# Design review: a minibinder for an HTH marR-type domain-containing protein

The target is an HTH marR-type domain-containing protein from Actinomycetes.

Target sequence: MGERNKHEAGDHQDPTGDEAGVRELAQAADRLFYAMRRSRAATVGRSGAGLSMAQLTLLEPLSEDAGGDGLPVGKLAAVAEVSVPTATRMLKQLEAAGMVTRQRSPHDDRQVLVRLTADGADRLAAMRTELRARQSEALAHFTPLERRELAAQLQRLAGVIGDTVPRPGGRQTGQR

Starting minibinder: SSGLSKKEKKTIRYERNMAILKSIIKRALDFAEEIENDDNIPYEQFWLYMLGIAIVLRAALKLIEKLEKKYNQ

The predicted pose of the binder on its target:
Amino acid sequence: MGERNKHEAGDHQDPTGDEAGVRELAQAADRLFYAMRRSRAATVGRSGAGLSMAQLTLLEPLSEDAGGDGLPVGKLAAVAEVSVPTATRMLKQLEAAGMVTRQRSPHDDRQVLVRLTADGADRLAAMRTELRARQSEALAHFTPLERRELAAQLQRLAGVIGDTVPRPGGRQTGQR
Amino acid sequence: SSGLSKKEKKTIRYERNMAILKSIIKRALDFAEEIENDDNIPYEQFWLYMLGIAIVLRAALKLIEKLEKKYNQ
């Protein structure tokens, strides 16, 4: 603890304390970024590891349509807020992985309907269970008060990002 | 150190701390862009990365506000 080598005699806010706080955040951020980049690099070599968030979002309405006739590609694209070609590409990947089937509607030959397979539904449920477990583990390091504060700040940040920061590298929807 | 006034030392420390915090924010936003452009990240890892990014951004923004208020006193 080399930064605390003298007794603080100042009546103002401690400038050394502020510098230590910034340094501690920088060190913590460095550790977090390193851990995240290392985690991501370890995943790159695994094929068929799991669903992306984009794929999960696309599948969400299908889990609510359990036992139904399936949903049209256009509806899934609209809910996931992606273009129909993007949704089609993802659904082909998911079909190849055994997660969904695509069939023409028996009631309207112009429609292609998408359904979860039984295996797809099981795998989706297992992935949601794992996500909840990882969220619980991450949040266990915070008190209940800290969790509420984080949730409030994340909501504020999400609002700021949605209103003012364009999506990086993605298409911009609407005119900006 | 004897060549700088108290006011000049205060300004130098403030600007250094702000540069560090802004660099942290830029790195967090750059990583968020990388994550959003990577279609192969499993959803449970994506959520954890975005949570980590949000925590860093919030902490940096809080310190920026604190330092701005103290510097402008």

All structures and binding outcomes described here were predicted by computation, and none was measured.

## 1. W47V+L51M

The double mutation W47V+L51M ranked worse than the starting design, which remained the reference. In the binder's second helix, W47 had rested against target L131 and Q135, while L51 only grazed target A138. The variant could not be placed reliably on the target, so its contacts are unknown. Losing the broad indole ring is a plausible cause, but the two mutations were not separated.

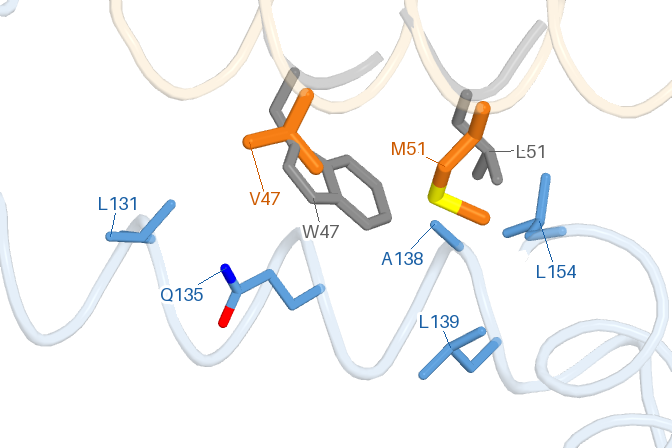
W47V+L51M near target L131, Q135, A138, L139 and L154, with old side chains in gray, new ones in orange and target residues in blue. Dashes in these pictures mark polar contacts in a single prediction; the text goes by what most predictions agree on, which may be fewer bonds.

## 2. E33D

E33D ranked about level with the reference and was not kept. Neither acid made a lasting target contact from this first-helix position, which probably explains why shortening the side chain mattered so little.

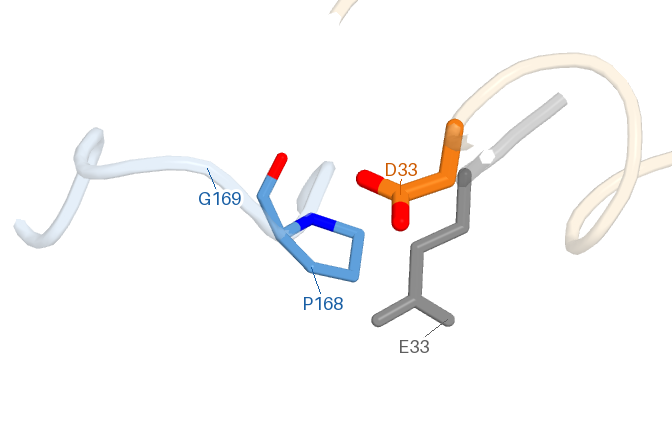
E33D, shown with target P168 and G169.

## 3. F31L

With F31L, the ranking was essentially unchanged, and the reference stayed. In the first helix, phenylalanine had lain against target M36 and R37; leucine met target F33 and M36 instead. Binder I41 and I53 gained contacts with target R40 and M36, respectively, while binder Y49 lost its hydrogen bond to the R40 backbone. The patch seemed to accept either hydrophobic shape, with gains offsetting losses.

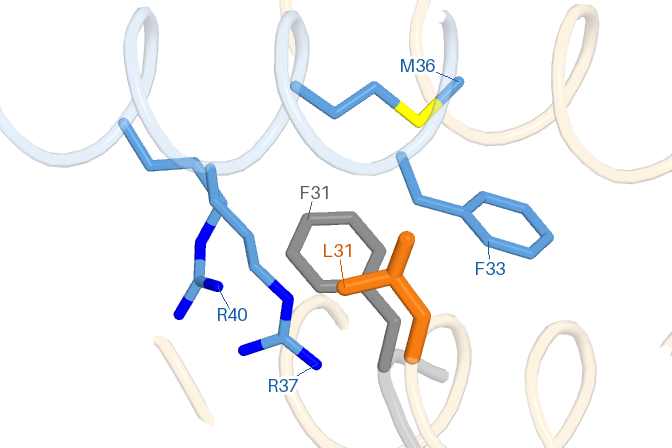
F31L beside target F33, M36, R37 and R40.

## 4. N17M

N17M ranked better and became the reference. The first-helix asparagine had touched only target V22, whereas methionine also reached target D18 and E19. Its longer, flexible, nonpolar side chain probably covered the valine and the carbon portions of those acids more effectively. Elsewhere, binder Y71 gained a hydrogen bond to target D18, and binder D39 a salt bridge with target R89.

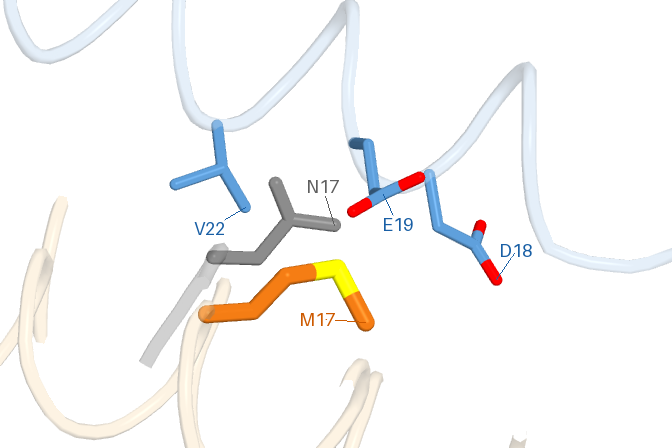
N17M beside target D18, E19 and V22.

## 5. I24F

The I24F variant ranked far worse and was dropped. Isoleucine in the first helix had fitted against target L25 and A26, but with phenylalanine the prediction gave no dependable binding arrangement. The larger ring may have been hard to accommodate in this particular sequence, although there were no contacts to confirm that.

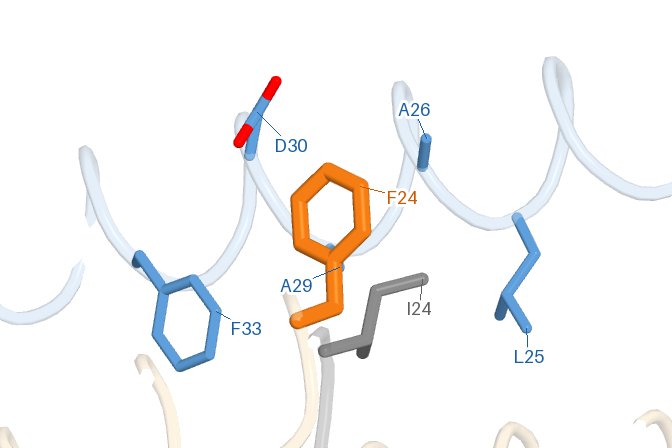
I24F near target L25, A26, A29, D30 and F33.

## 6. E44Y

E44Y ranked better than the reference and replaced it. Near the start of the binder's second helix, glutamate had touched target R134 while sitting close to the like charge of target E130. Tyrosine removed that pairing and spread across target L131, R134 and Q135. Relief of repulsion and wider ring packing may both have helped, outweighing the loss of the salt bridge from binder D39 to target R89.

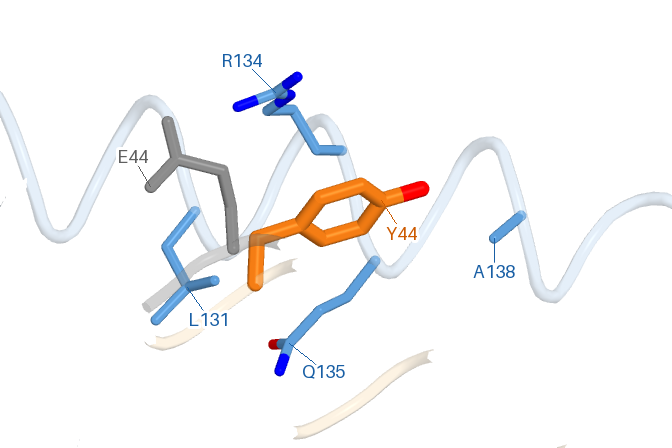
E44Y beside target L131, R134, Q135 and A138.

## 7. W47Y

Next came W47Y, which ranked worse and was set aside. In the current reference, the tryptophan lay against target Q135, A138 and L139. Tyrosine left that patch and met target M53 and L131. An aromatic ring alone was apparently insufficient: this site seemed to prefer tryptophan's larger surface, consistent with the earlier variant containing valine.

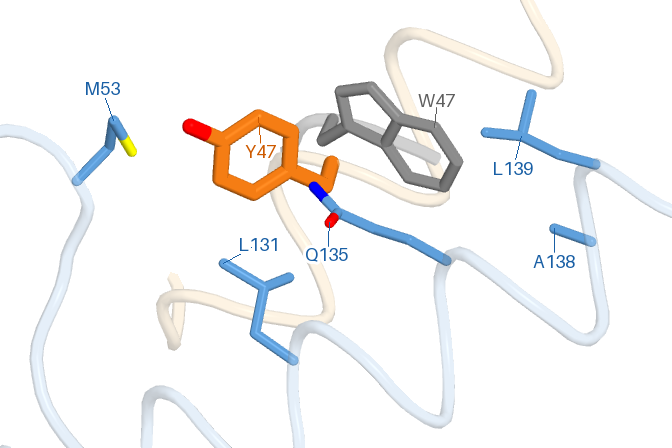
W47Y among target M53, L131, Q135, A138 and L139.

## 8. L51Q

L51Q ranked far worse, leaving the reference in place. The second-helix leucine had made only light contact with target L139 and L150, and glutamine settled against L150. This placed a polar amide in nonpolar surroundings, where it probably gave up water without finding a hydrogen-bond partner. Target F33 also exchanged its packing with binder R27 for a contact with binder V56.

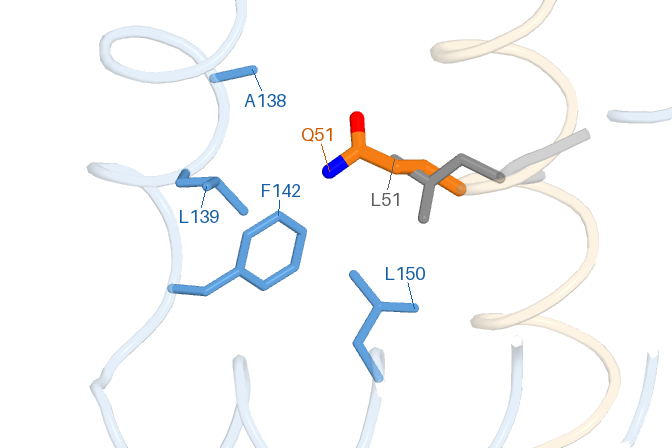
L51Q near target A138, L139, F142 and L150.

## 9. L29N+Y44L

Together, L29N+Y44L ranked worse and were not retained. Binder L29, in the first helix, had no persistent target contact, and asparagine only brushed target L157 and V160. At binder position 44, leucine kept the contact with target R134 but lost L131 and Q135. Reduced coverage there could explain the decline, as could a less stable binder helix, since asparagine favors helices less than leucine does.

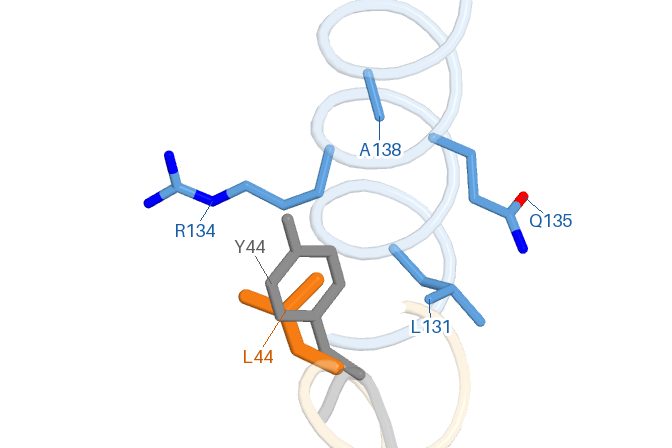
Y44L beside target L131, R134, Q135 and A138.

## 10. I41L+Q45E

The pair I41L+Q45E ranked better, and both mutations entered the reference. Binder position 41, in the loop between the helices, stayed in glancing contact with the target around R40, S52 and M53. In the second helix, E45 gave up glutamine's hydrogen bond to target T43, still touched that residue, and formed a salt bridge with target R134. Charge pairing is an appealing explanation, but neither mutation was tested alone.

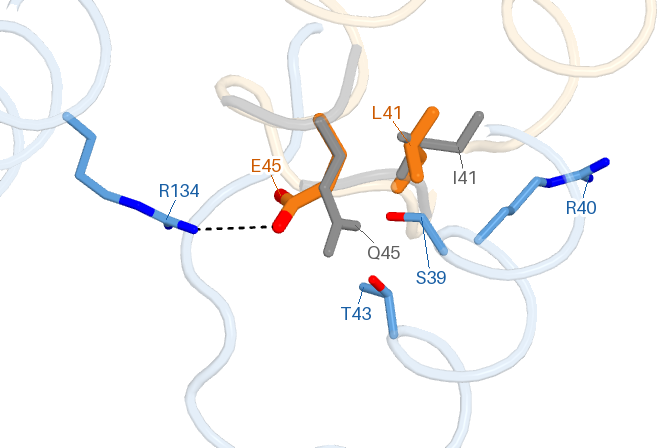
I41L+Q45E with target S39, R40, T43 and R134.

## 11. Y44H+Y49D+R58K+Y71F

The combination Y44H+Y49D+R58K+Y71F ranked far worse and was discarded. Binder Y49 had nestled against target M36, S39 and R40, hydrogen bonding to S39 and the R40 backbone; the short aspartate retained only M36. Histidine at binder position 44 merely skimmed the surface that tyrosine had covered. Binder F71, lacking a hydroxyl, lost the hydrogen bond to target D18.

Lysine at binder position 58 kept target Q153 and no longer crowded the like-charged target R156, but binder E45 lost its salt bridge with target R134. The tyrosine replacements probably outweighed any benefit, though their shares cannot be assigned.

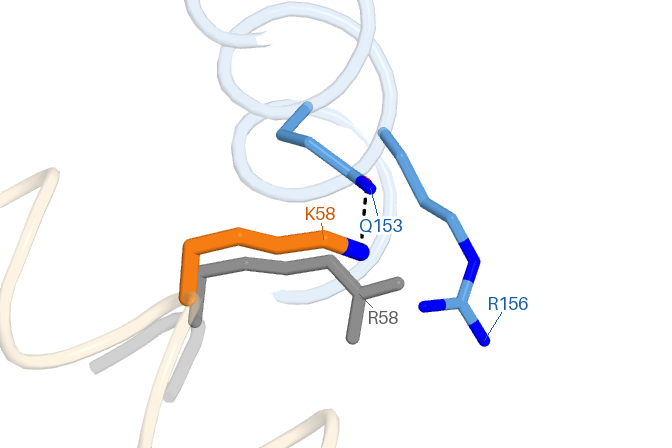
R58K beside target Q153 and R156.

## 12. L48Y

On its own, L48Y ranked far worse, so the reference stood. The second-helix leucine had scarcely reached target A138, while tyrosine pressed against both R134 and A138. Meanwhile, binder Y44 lost target Q135, binder P42 lost target G50, and binder D39 lost its backbone hydrogen bond to target S52. The added bulk may have gained local contact by displacing the neighboring loop and helix end.

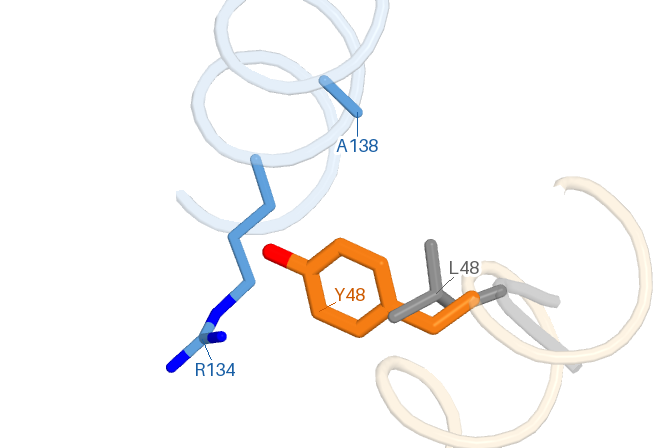
L48Y beside target R134 and A138.

## 13. K10R+I24F+E36A+R58I

K10R+I24F+E36A+R58I ranked better, and all four mutations were carried forward. Binder positions 10 and 36, both in the first helix, had no stable target contact before or after. F24 gave up target L25 but extended across target A26, A29, D30 and F33. Binder I58 lay against target Q153 and L154, removing arginine's positive charge from beside target R156, which now formed a salt bridge with binder E65.

I24F alone had ranked far worse in an earlier reference, so its effect appeared to depend on the surrounding sequence. Broader packing and reduced repulsion are both plausible contributions here, but neither was isolated.

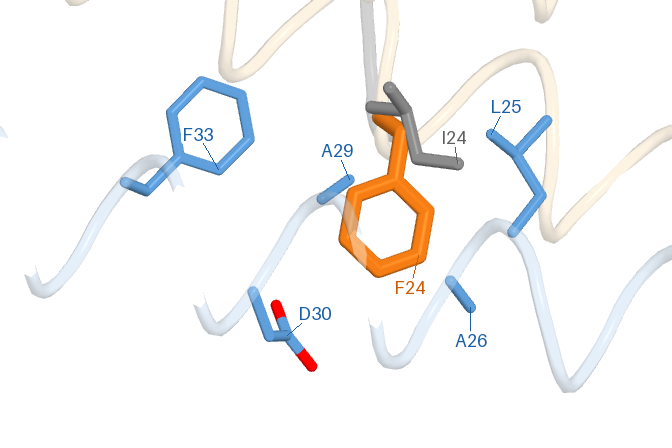
I24F beside target L25, A26, A29, D30 and F33.

## 14. K6R+P42A+Y43I+I58N

The variant K6R+P42A+Y43I+I58N ranked worse and was not adopted. Binder R6 made only a faint contact with target H12. In the loop, proline had rested against target T43, A49 and G50, whereas alanine just grazed target L51 and S52. Binder I43 preserved the backbone hydrogen bond to target L51 and tyrosine's packing partners, and added others, so its contacts did not explain the decline.

Binder N58 lost target L154, and the salt bridges from binder E45 to target R46 and binder E65 to target R156 disappeared. A more flexible loop and poorer nonpolar packing may both have contributed.

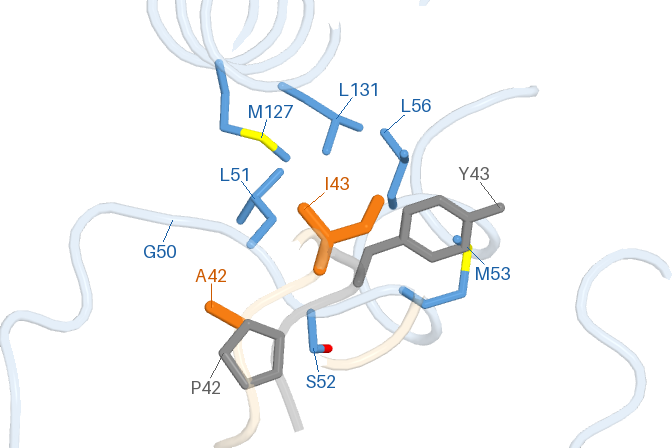
Y43I+P42A among target G50, L51, S52, M53, L56, M127 and L131.

## 15. G52P+L63K

G52P+L63K ranked far worse, and the reference was retained. In the second helix, G52 had sat lightly against target L32 and M36, and L63 had covered target V22. No trustworthy complex emerged for the variant. Proline could have disrupted the helix, and lysine would have brought a charge to a nonpolar contact; either might account for the result.

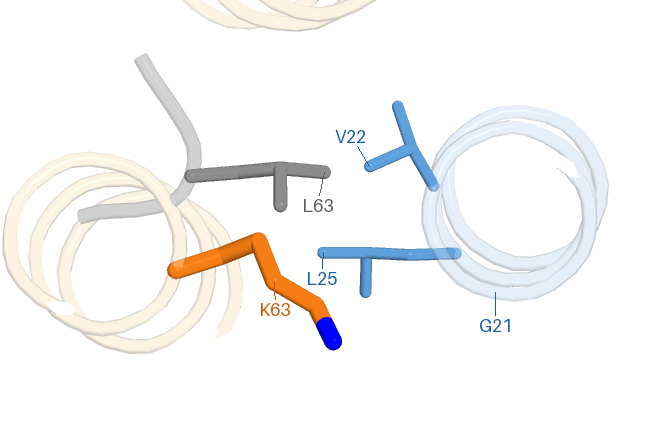
L63K near target G21, V22 and L25.

## The final design

The best design overall was variant 13, which carried K10R+N17M+I24F+E36A+I41L+E44Y+Q45E+R58I. It ranked far better than the start, and its interface was predicted with confidence.

Final minibinder: SSGLSKKEKRTIRYERMMAILKSFIKRALDFAEEIANDDNLPYYEFWLYMLGIAIVLIAALKLIEKLEKKYNQ

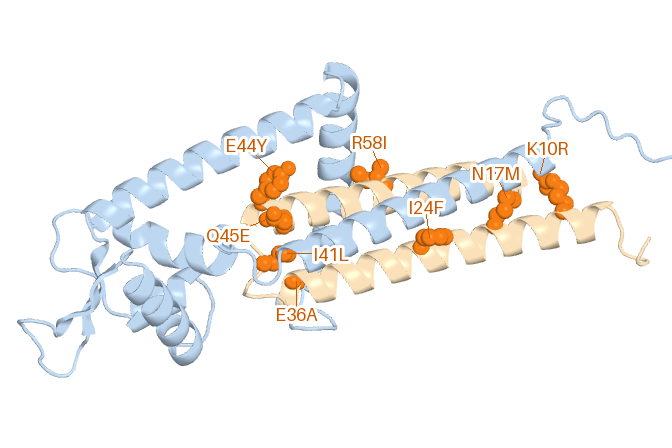
The final complex, with the target in pale blue, the binder in pale orange and side chains that differ from the start as orange spheres.

## What this target wants from a binder

The predictions favor nonpolar coverage of the target helix running from V22 to M36, supplied by binder M17, I20, L21, A28, V56, A59 and L63. Binder position 31 accepted phenylalanine or leucine, while phenylalanine at 24 was favorable only as part of a combination.

Against target L131 through L139, they favor large aromatics, specifically binder Y44 and W47, with leucine at neighboring positions 48 and 51. Binder P42, Y43, Y49 and I58 also carried the modelled interface, though the evidence for each came from combined mutations.

Complementary charges completed the predicted fit: binder R16, R27 and K70 paired with target E19, D30 and D18, while binder E34, D38, E45 and E65 met target arginines.

The predictions argue against smaller side chains at binder 47, extra bulk at 48 and a polar group at 51. More tentatively, they discourage like charges beside target E130 or R156, proline within the second helix, and a charge at binder 63.